# Substitutions in a minibinder against a Bacillota NERD domain-containing protein

The binder covered a mostly helical surface of a NERD domain-containing protein from Bacillota. This surface comprised a helix bearing acidic, hydrophobic and polar side chains, a helical patch near the C-terminus, and the N-terminal loop.

Target sequence: MIGQCYCQHIDPAEWHEKEQTWEEPRFFYRVPTRLAMHNPLTYNEDISFAMMEAKSKGYFIKPDAIILLKSGLFRGEILIETKQPEGEKNPDCLRLQGSFYTFVSGAPFTRMGEVMDGILRHLKKKGRTVRDVYLRLITCPLCTGYKGYNTIIMAHLK

Starting binder, 83 residues: NVEKEARVRLRREGRLLEVRLVRVRNPAGRLFVVIVINMKNGDKWIEVPAIYFIDDEEGIRRFLRRLGVSEEVIDDLIREIKQ

Modelled complex:
């Protein structure tokens, strides 16, 4: 077997146009990443380096860790799920909890802005306020041909 | 489905890394170069999730350069994986 990958099995029907609630907090090691109009430039490499950095600092990364990309225009963040750090005072660790609107996407990153705009308009019509938008990365290039999708858009709701 | 493998060890930020380049075909017959990194943590090796490249030699070189691999060693690794 050749190395680990970050691919995860999900049922699209459980995530497409759904609301998810994280009743317990989840913890993420975060690193900056560069974007060009919401399109990540080197995210695969940044994920690899983020994993090395987190493990070097003693963070425990679960086998089923969620990997998120926090969206932005020219700057974003790679978020790698970890177990709750012991003695946590580290500013590089982000705590996320609460409700998310989720949308399964097969769109390329170059078209992700259009997809996100549509989702934000839909939520605005429903009277919902969005705090932040994340992209959950669920397939790697090796596995992309077997699934019809590669990301879950997660709009963090107030 | 490993066709070729090349490896190097290097020290990065005080830790020993073993970097493996593996040429492999997936079930659909598409050729990949997979880079697997093992990082020594105390007495044990910890594997970092692999990174995959499809027909992207410059991407492979960029990644190895970022890890701290010298251009001479990068050239050797690429040559070995292509034999």
């Amino acid at each position: 077997m050749i190395g680990q990958c970050y691919c995860q099995h999900i049922d699209p029907a459980e995530w497409h146009e759904k609301e998810q609630t994280w009743e317990e907090p989840r913890f993420f090691y975060r690193v900056p990443t560069r974007l060009a109009m919401h399109n990540p430039l080197t995210y695969n490499e940044d994920i690899s380096f983020a994993m090395m950095e987190a493990k070097s600092k003693g963070y425990f990364i679960k086998p089923d860790a969620i990997i998120l990309l926090k969206s932005g225009l020219f700057r974003g963040e790679i978020l790698i799920e970890t177990k709750q750090p012991e003695g946590e005072k580290n500013p590089d660790c982000l705590r996320l909890q609460g409700s998310f609107y989720t949308f399964v996407s097969g769109a390329p990153f170059t078209r992700m802005g259009e997809v996100m705009d549509g989702i934000l308009r839909h939520l605005k019509k429903k009277g919902r306020t969005v705090r932040d938008v994340y992209l959950r990365l669920i397939t790697c290039p090796l596995c992309t041909g077997y699934k019809g999708y590669n990301t879950i858009i997660m709009a963090h709701l107030k | 489905n490993v066709e070729k493998e090349a490896r190097v060890r290097l020290r990065r930020e005080g830790r020993l890394l073993e970097v493996r380049l593996v040429r492999v075909r997936n079930p659909a017959g598409r050729l990949f170069v997979v880079i697997v990194i093992n990082m020594k943590n105390g007495d044990k090796w910890i594997e970092v999730p692999a990174i995959y490249f499809i027909d992207d030699e410059e991407g492979i070189r960029r990644f190895l350069r970022r890890l701290g691999v010298s251009e001479e060693v990068i050239d050797d690794l690429i040559r070995e994986i292509k034999q």

The binder initially met the target mainly through its third and fourth strands and its helix. Each variant was made from the best design so far and compared with it. All structures and outcomes described here were predicted by computation, and none was checked in the laboratory.

## Y52F and L67F

Together, Y52F and L67F were predicted to be damaging. Binder Tyr52, on strand 4, had rested against target Cys5, Cys140 and Leu142, and Leu67, in the binder helix, against target Phe49 and Met52. The variant could not be placed reliably, and either the lost hydroxyl or the added bulk may have been responsible.

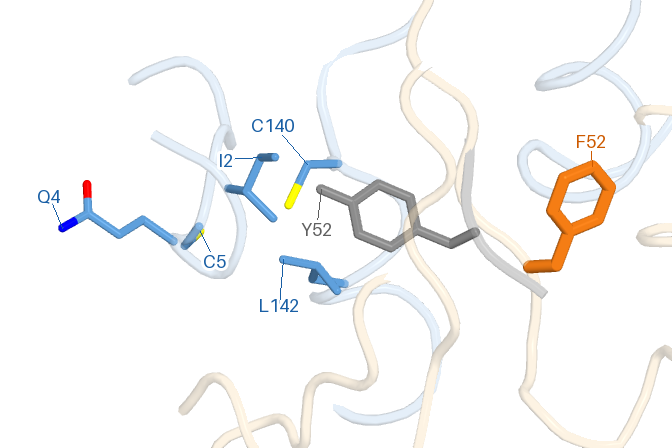
Y52F near target Cys5, Cys140 and Leu142, with the old side chain in gray, the new one in orange and target residues in blue. The close-ups each come from a single predicted structure, whose polar contacts are dashed; the text goes by what most predictions agree on, which may be fewer bonds.

## I46D and P49F

The modelled interaction got weaker with I46D and P49F. On binder strand 4, Ile46 had touched target Lys55 and Pro49 had touched target Met51. No dependable binding mode emerged. Aspartate might have paired with the lysine, but it removed a nonpolar contact, while phenylalanine demanded more room than proline.

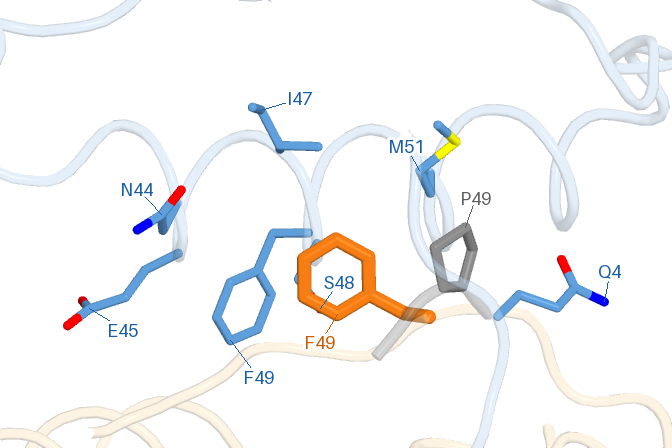
P49F overlaid on the earlier design's pose, near target Ser48, Phe49 and Met51.

## F32M and R62Y

The combination of F32M and R62Y was computed to be strongly unfavorable. Binder Phe32, on strand 3, had lain against target Leu142, and Arg62, in the binder helix, had formed a salt bridge with target Glu45. The new placement was uncertain. Loss of the ring at one site and the positive charge at the other could both have contributed.

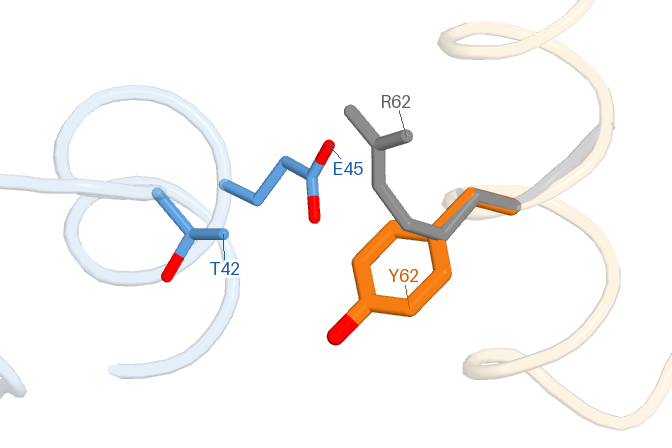
R62Y superimposed on the earlier pose, beside target Thr42 and Glu45.

## P49Q

With P49Q alone, the design was less likely to bind, by the model. Binder Pro49 had contacted target Met51, and the glutamine variant had no well-defined position on the target. In this sequence context, the compact, rigid proline may have helped to seat strand 4.

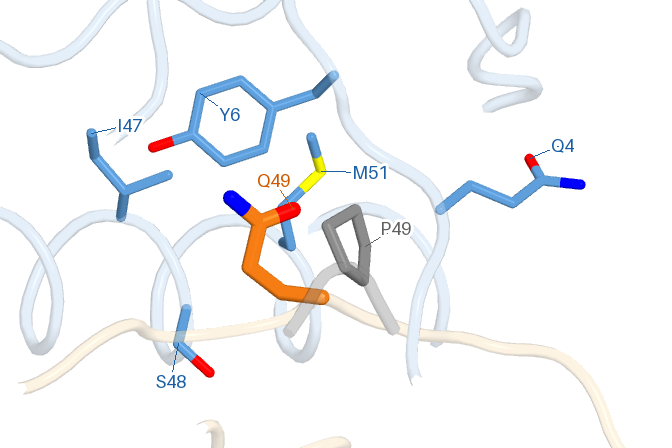
P49Q with target Gln4, Tyr6, Ser48 and Met51.

## I37N

I37N weakened the modelled interaction. Binder Ile37, on strand 3, had made a hydrophobic contact with target Met52. Although the new contacts could not be established, a polar amide was probably a poor partner for methionine, and asparagine also favors strands less than isoleucine does.

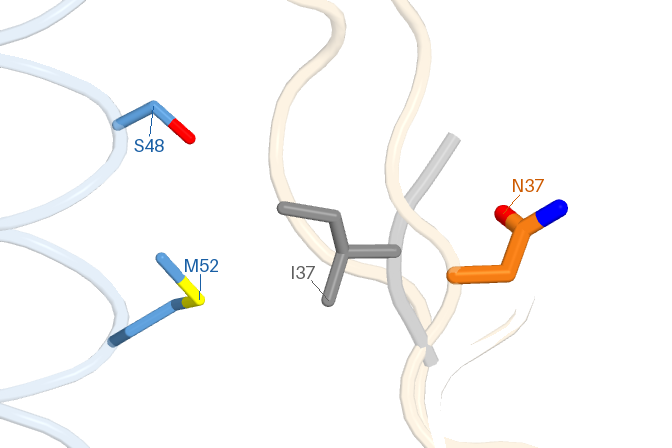
I37N beside target Ser48 and Met52.

## Y52K and R66W

The variant carrying Y52K and R66W was much less likely to bind, by the model. It gave up the binder ring that had met target Cys5, Cys140 and Leu142. It also lost Arg66 of the binder helix, which had paired with target Asp46 and leaned on target Phe49. No reliable complex was obtained, and the effects of the two losses could not be separated.

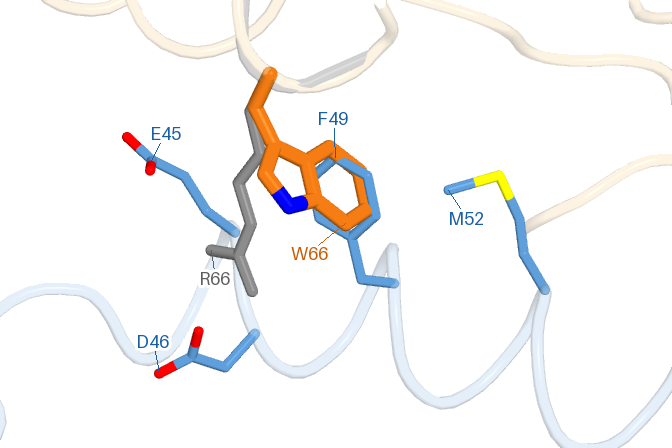
R66W laid over the earlier pose, with target Glu45, Asp46, Phe49 and Met52.

## F32M and R66K

Pairing F32M with R66K was computed to be unfavorable. The original binder residues had contacted target Leu142, Asp46 and Phe49, whereas the variant's placement was unresolved. The penalty was smaller than for F32M with R62Y, possibly because lysine preserved a positive charge near the target's acidic residues.

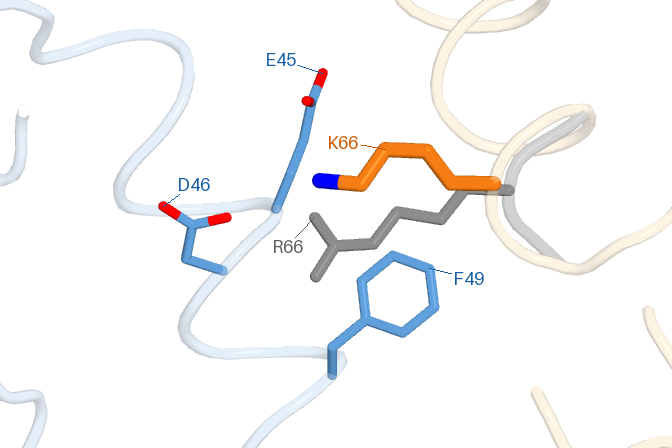
R66K near target Glu45, Asp46 and Phe49.

## E13Q and F53Y

E13Q with F53Y was predicted to be advantageous, and both were carried forward. Binder position 13, in a loop, made no stable target contact before or after. On binder strand 4, Phe53 had also lacked one, but Tyr53 lay against target Glu45 and hydrogen-bonded to it. The added hydroxyl offered a plausible explanation, although the charge change at position 13 may also have mattered. Elsewhere, binder Ile51 exchanged target Asn44 for Ser48, and binder Glu47 lost its backbone hydrogen bond to target Lys55.

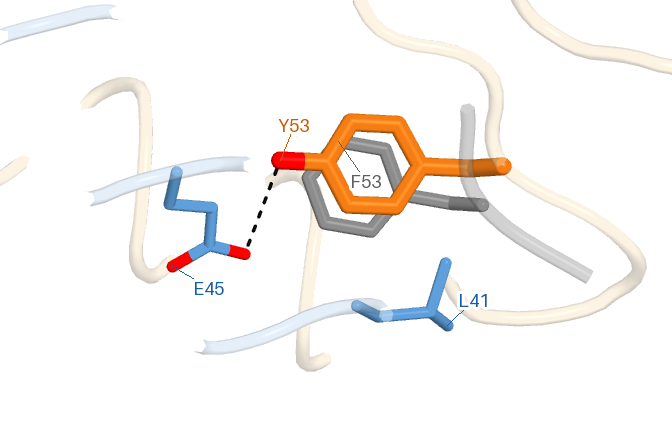
F53Y with target Leu41 and Glu45.

## Y52H and D56V

Introducing Y52H and D56V made the modelled interaction weaker. In the best design so far, binder Tyr52 touched target Tyr6, Pro141 and Leu142, of which the smaller histidine retained only Leu142. Binder loop residue Asp56 had touched target Leu41, whereas valine found no lasting partner. A hydrogen bond from binder Arg15 to target Ser56 also disappeared, so several losses may have added up.

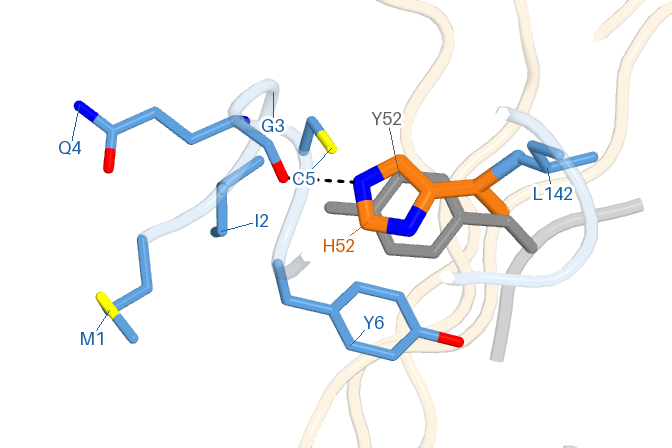
Y52H beside target Leu142 and the target's N-terminal residues Met1 to Tyr6.

## I51S and R66V

I51S combined with R66V was predicted to be severely damaging. Binder Ile51, on strand 4, had contacted target Ser48, and binder Arg66 had engaged target Asp46 and Phe49. The model could not settle on an arrangement for the variant. Both side chains became shorter, and valine could not form a salt bridge, so either change was a plausible cause.

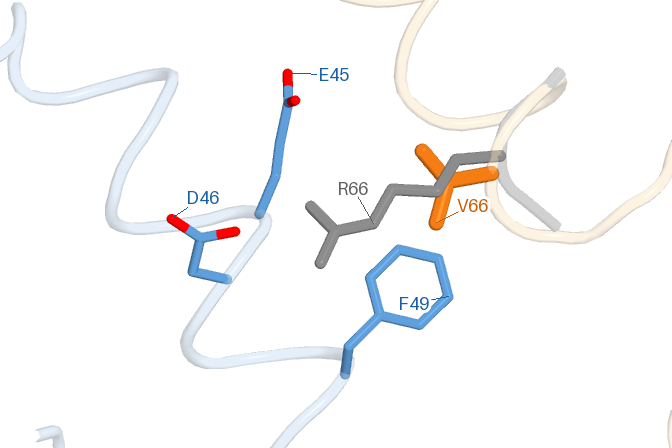
R66V mapped onto the earlier pose, near target Glu45, Asp46 and Phe49.

## F32D and R62H

The modelled interaction got much weaker with F32D and R62H. Binder Asp32 lost the contact with target Leu142, and binder His62 touched and hydrogen-bonded to target Glu45 in place of the salt bridge. Binder Met39 and Tyr52 parted from target Met52 and Tyr6, respectively, and binder Tyr53 lost its hydrogen bond. A new salt bridge from binder Arg66 to target Glu45 and a restored backbone bond from binder Glu47 to target Lys55 apparently did not compensate.

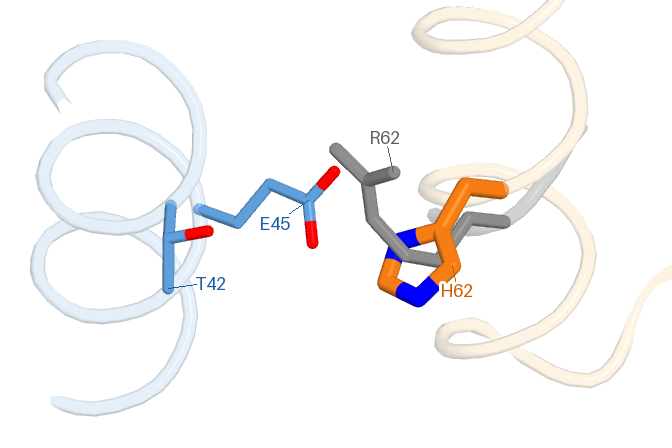
R62H next to target Thr42 and Glu45.

## V2A and R15S

V2A and R15S together were computed to be favorable, and both were kept. Binder loop position 2 had no persistent contact immediately before or after the change. Arg15, on binder strand 2, had hydrogen-bonded to target Ser56, whereas serine did not.

The binder shifted. Its Asn26 gained a hydrogen bond to the backbone of target Leu142, and its Pro27 and Val34 met target Tyr146 and Tyr6, respectively. Binder Pro49, Ile51 and Tyr52 lost their respective contacts with target Met51, Ser48 and Tyr6. The benefit may have come from this repositioning, but could not be assigned to either substitution.

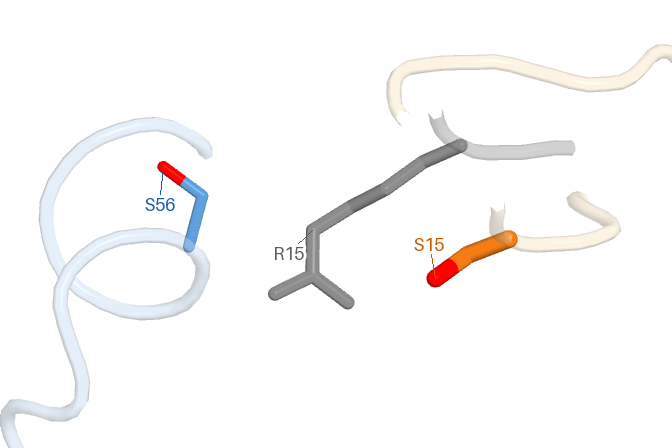
R15S with target Ser56.

## L67F

On its own, L67F left the design far less likely to bind, by the model. Binder Leu67 had nestled against target Phe49 and Met52, and the variant could not be positioned with confidence. Because phenylalanine is also hydrophobic, the result suggested a restriction on size or shape.

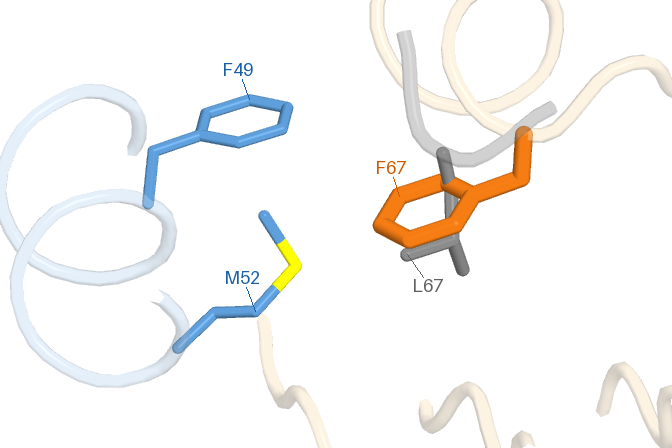
L67F beside target Phe49 and Met52.

## P27S

P27S was predicted to be tolerated, with no clear gain, and was not retained. Binder loop residue Pro27 had touched target Tyr146, whereas serine touched target Met1. The neighboring binder Ala28 took over the Tyr146 contact, which may explain the neutral result.

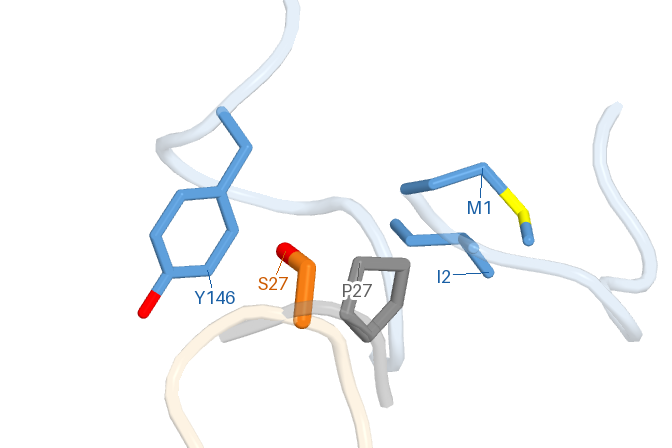
P27S with target Met1, Ile2 and Tyr146.

## N1T

N1T left the modelled interaction essentially unchanged and was not carried forward. Neither asparagine nor threonine at the binder's N-terminus made sustained contact with the target, consistent with a position that contributed little to the interface.

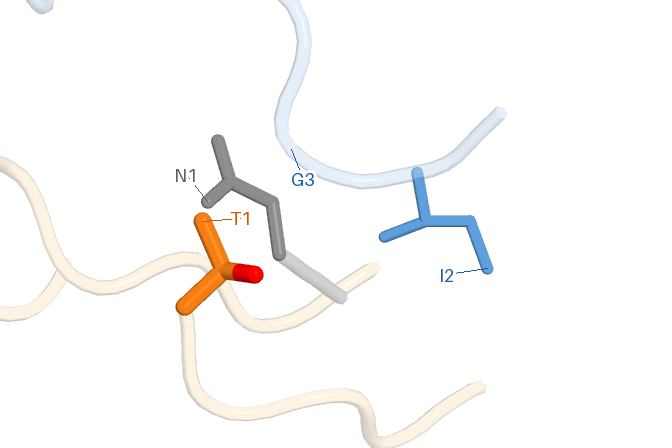
N1T near target Ile2 and Gly3, with the old binder overlaid on the new pose.

## P49Q with V2A, E13Q, R15S and F53Y in place

In this background, P49Q made the modelled interaction stronger and was kept. Binder Pro49 had touched target Tyr6 and formed a backbone hydrogen bond with target Ser48, and glutamine retained only the bond. The binder shifted again: its Asn41 hydrogen-bonded to the backbone of target Ser56, its Glu47 regained the backbone bond to target Lys55, and its Val48 met target Met52. Binder Pro27, Val34 and Ile37 lost their respective contacts with target Tyr146, Tyr6 and Met52.

The same substitution had been computed to be unfavorable in the starting design. Its benefit here probably reflected how the whole binder sat after the intervening changes, since glutamine gained no contact of its own.

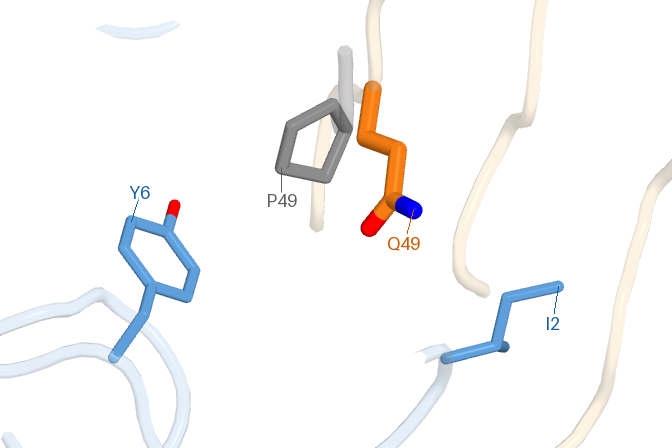
P49Q with target Ile2 and Tyr6.

## M39E and V48F

M39E with V48F was computed to be highly unfavorable. Binder Met39, on strand 3, had only grazed target Met52 and Ser56, while binder Val48, on strand 4, had fitted against target Ser48, Met51 and Met52. The variant yielded no trustworthy complex. Crowding by the larger ring, a new charge near methionine, or both could have been responsible.

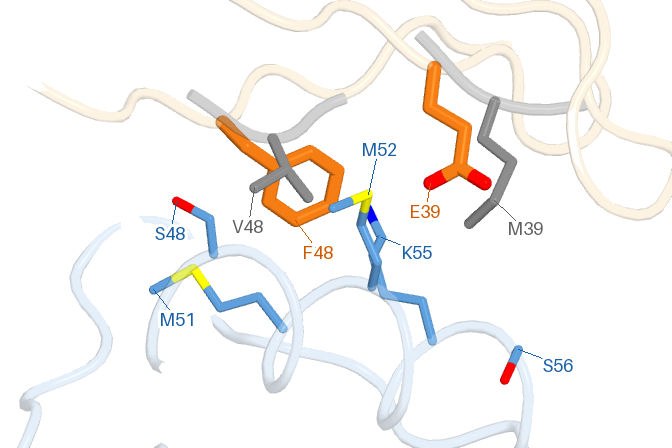
V48F and M39E near target Ser48, Met51, Met52, Lys55 and Ser56.

## The resulting design and the target's preferences

The best design overall carried V2A, E13Q, R15S, P49Q and F53Y. By the model, it was far more likely to bind than the starting design, and its interface was predicted with confidence.

Final sequence: NAEKEARVRLRRQGSLLEVRLVRVRNPAGRLFVVIVINMKNGDKWIEVQAIYYIDDEEGIRRFLRRLGVSEEVIDDLIREIKQ

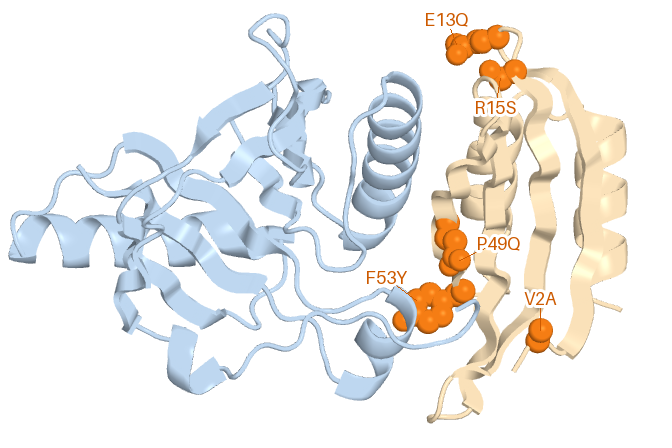
The whole final complex, with the target in pale blue, the binder in pale orange and side chains that differ from the start as orange spheres.

The predictions favored hydrophobic cover over the target helix, with positive charge at its acidic end. Binder Val48, Phe63 and Leu67 together covered target Ser48, Phe49, Met51 and Met52. Binder Arg62 and Arg66 paired with target Glu45, and Arg66 also with target Asp46. Every variant that replaced either arginine fared worse, although each included another substitution. Hydrogen bonds involving backbone atoms linked binder Gln49, Glu47 and Asn41 to target Ser48, Lys55 and Ser56, respectively.

The neighboring surface was matched mainly by nonpolar side chains. Binder Val22, Val34 and Val36 met target Ile2, binder Phe32 met target Leu142, and binder Ile51 lay against target Tyr6, Pro141 and Leu142, where binder Tyr52 had earlier sat. Binder Tyr53 no longer showed its bond to target Glu45, and the preference for glutamine at binder position 49 depended on the rest of the sequence.

Overall, the predictions favored keeping the binder's helix arginines, the aromatic residues at its positions 32 and 52, and aliphatic side chains at its positions 37, 48, 51 and 67. The clearest changes to avoid were a bulky ring at position 67 and, at least in the starting arrangement, a polar amide at position 37. Paired substitutions argued more tentatively against enlarging binder Val48 or placing acidic residues at binder positions 32, 39 and 46.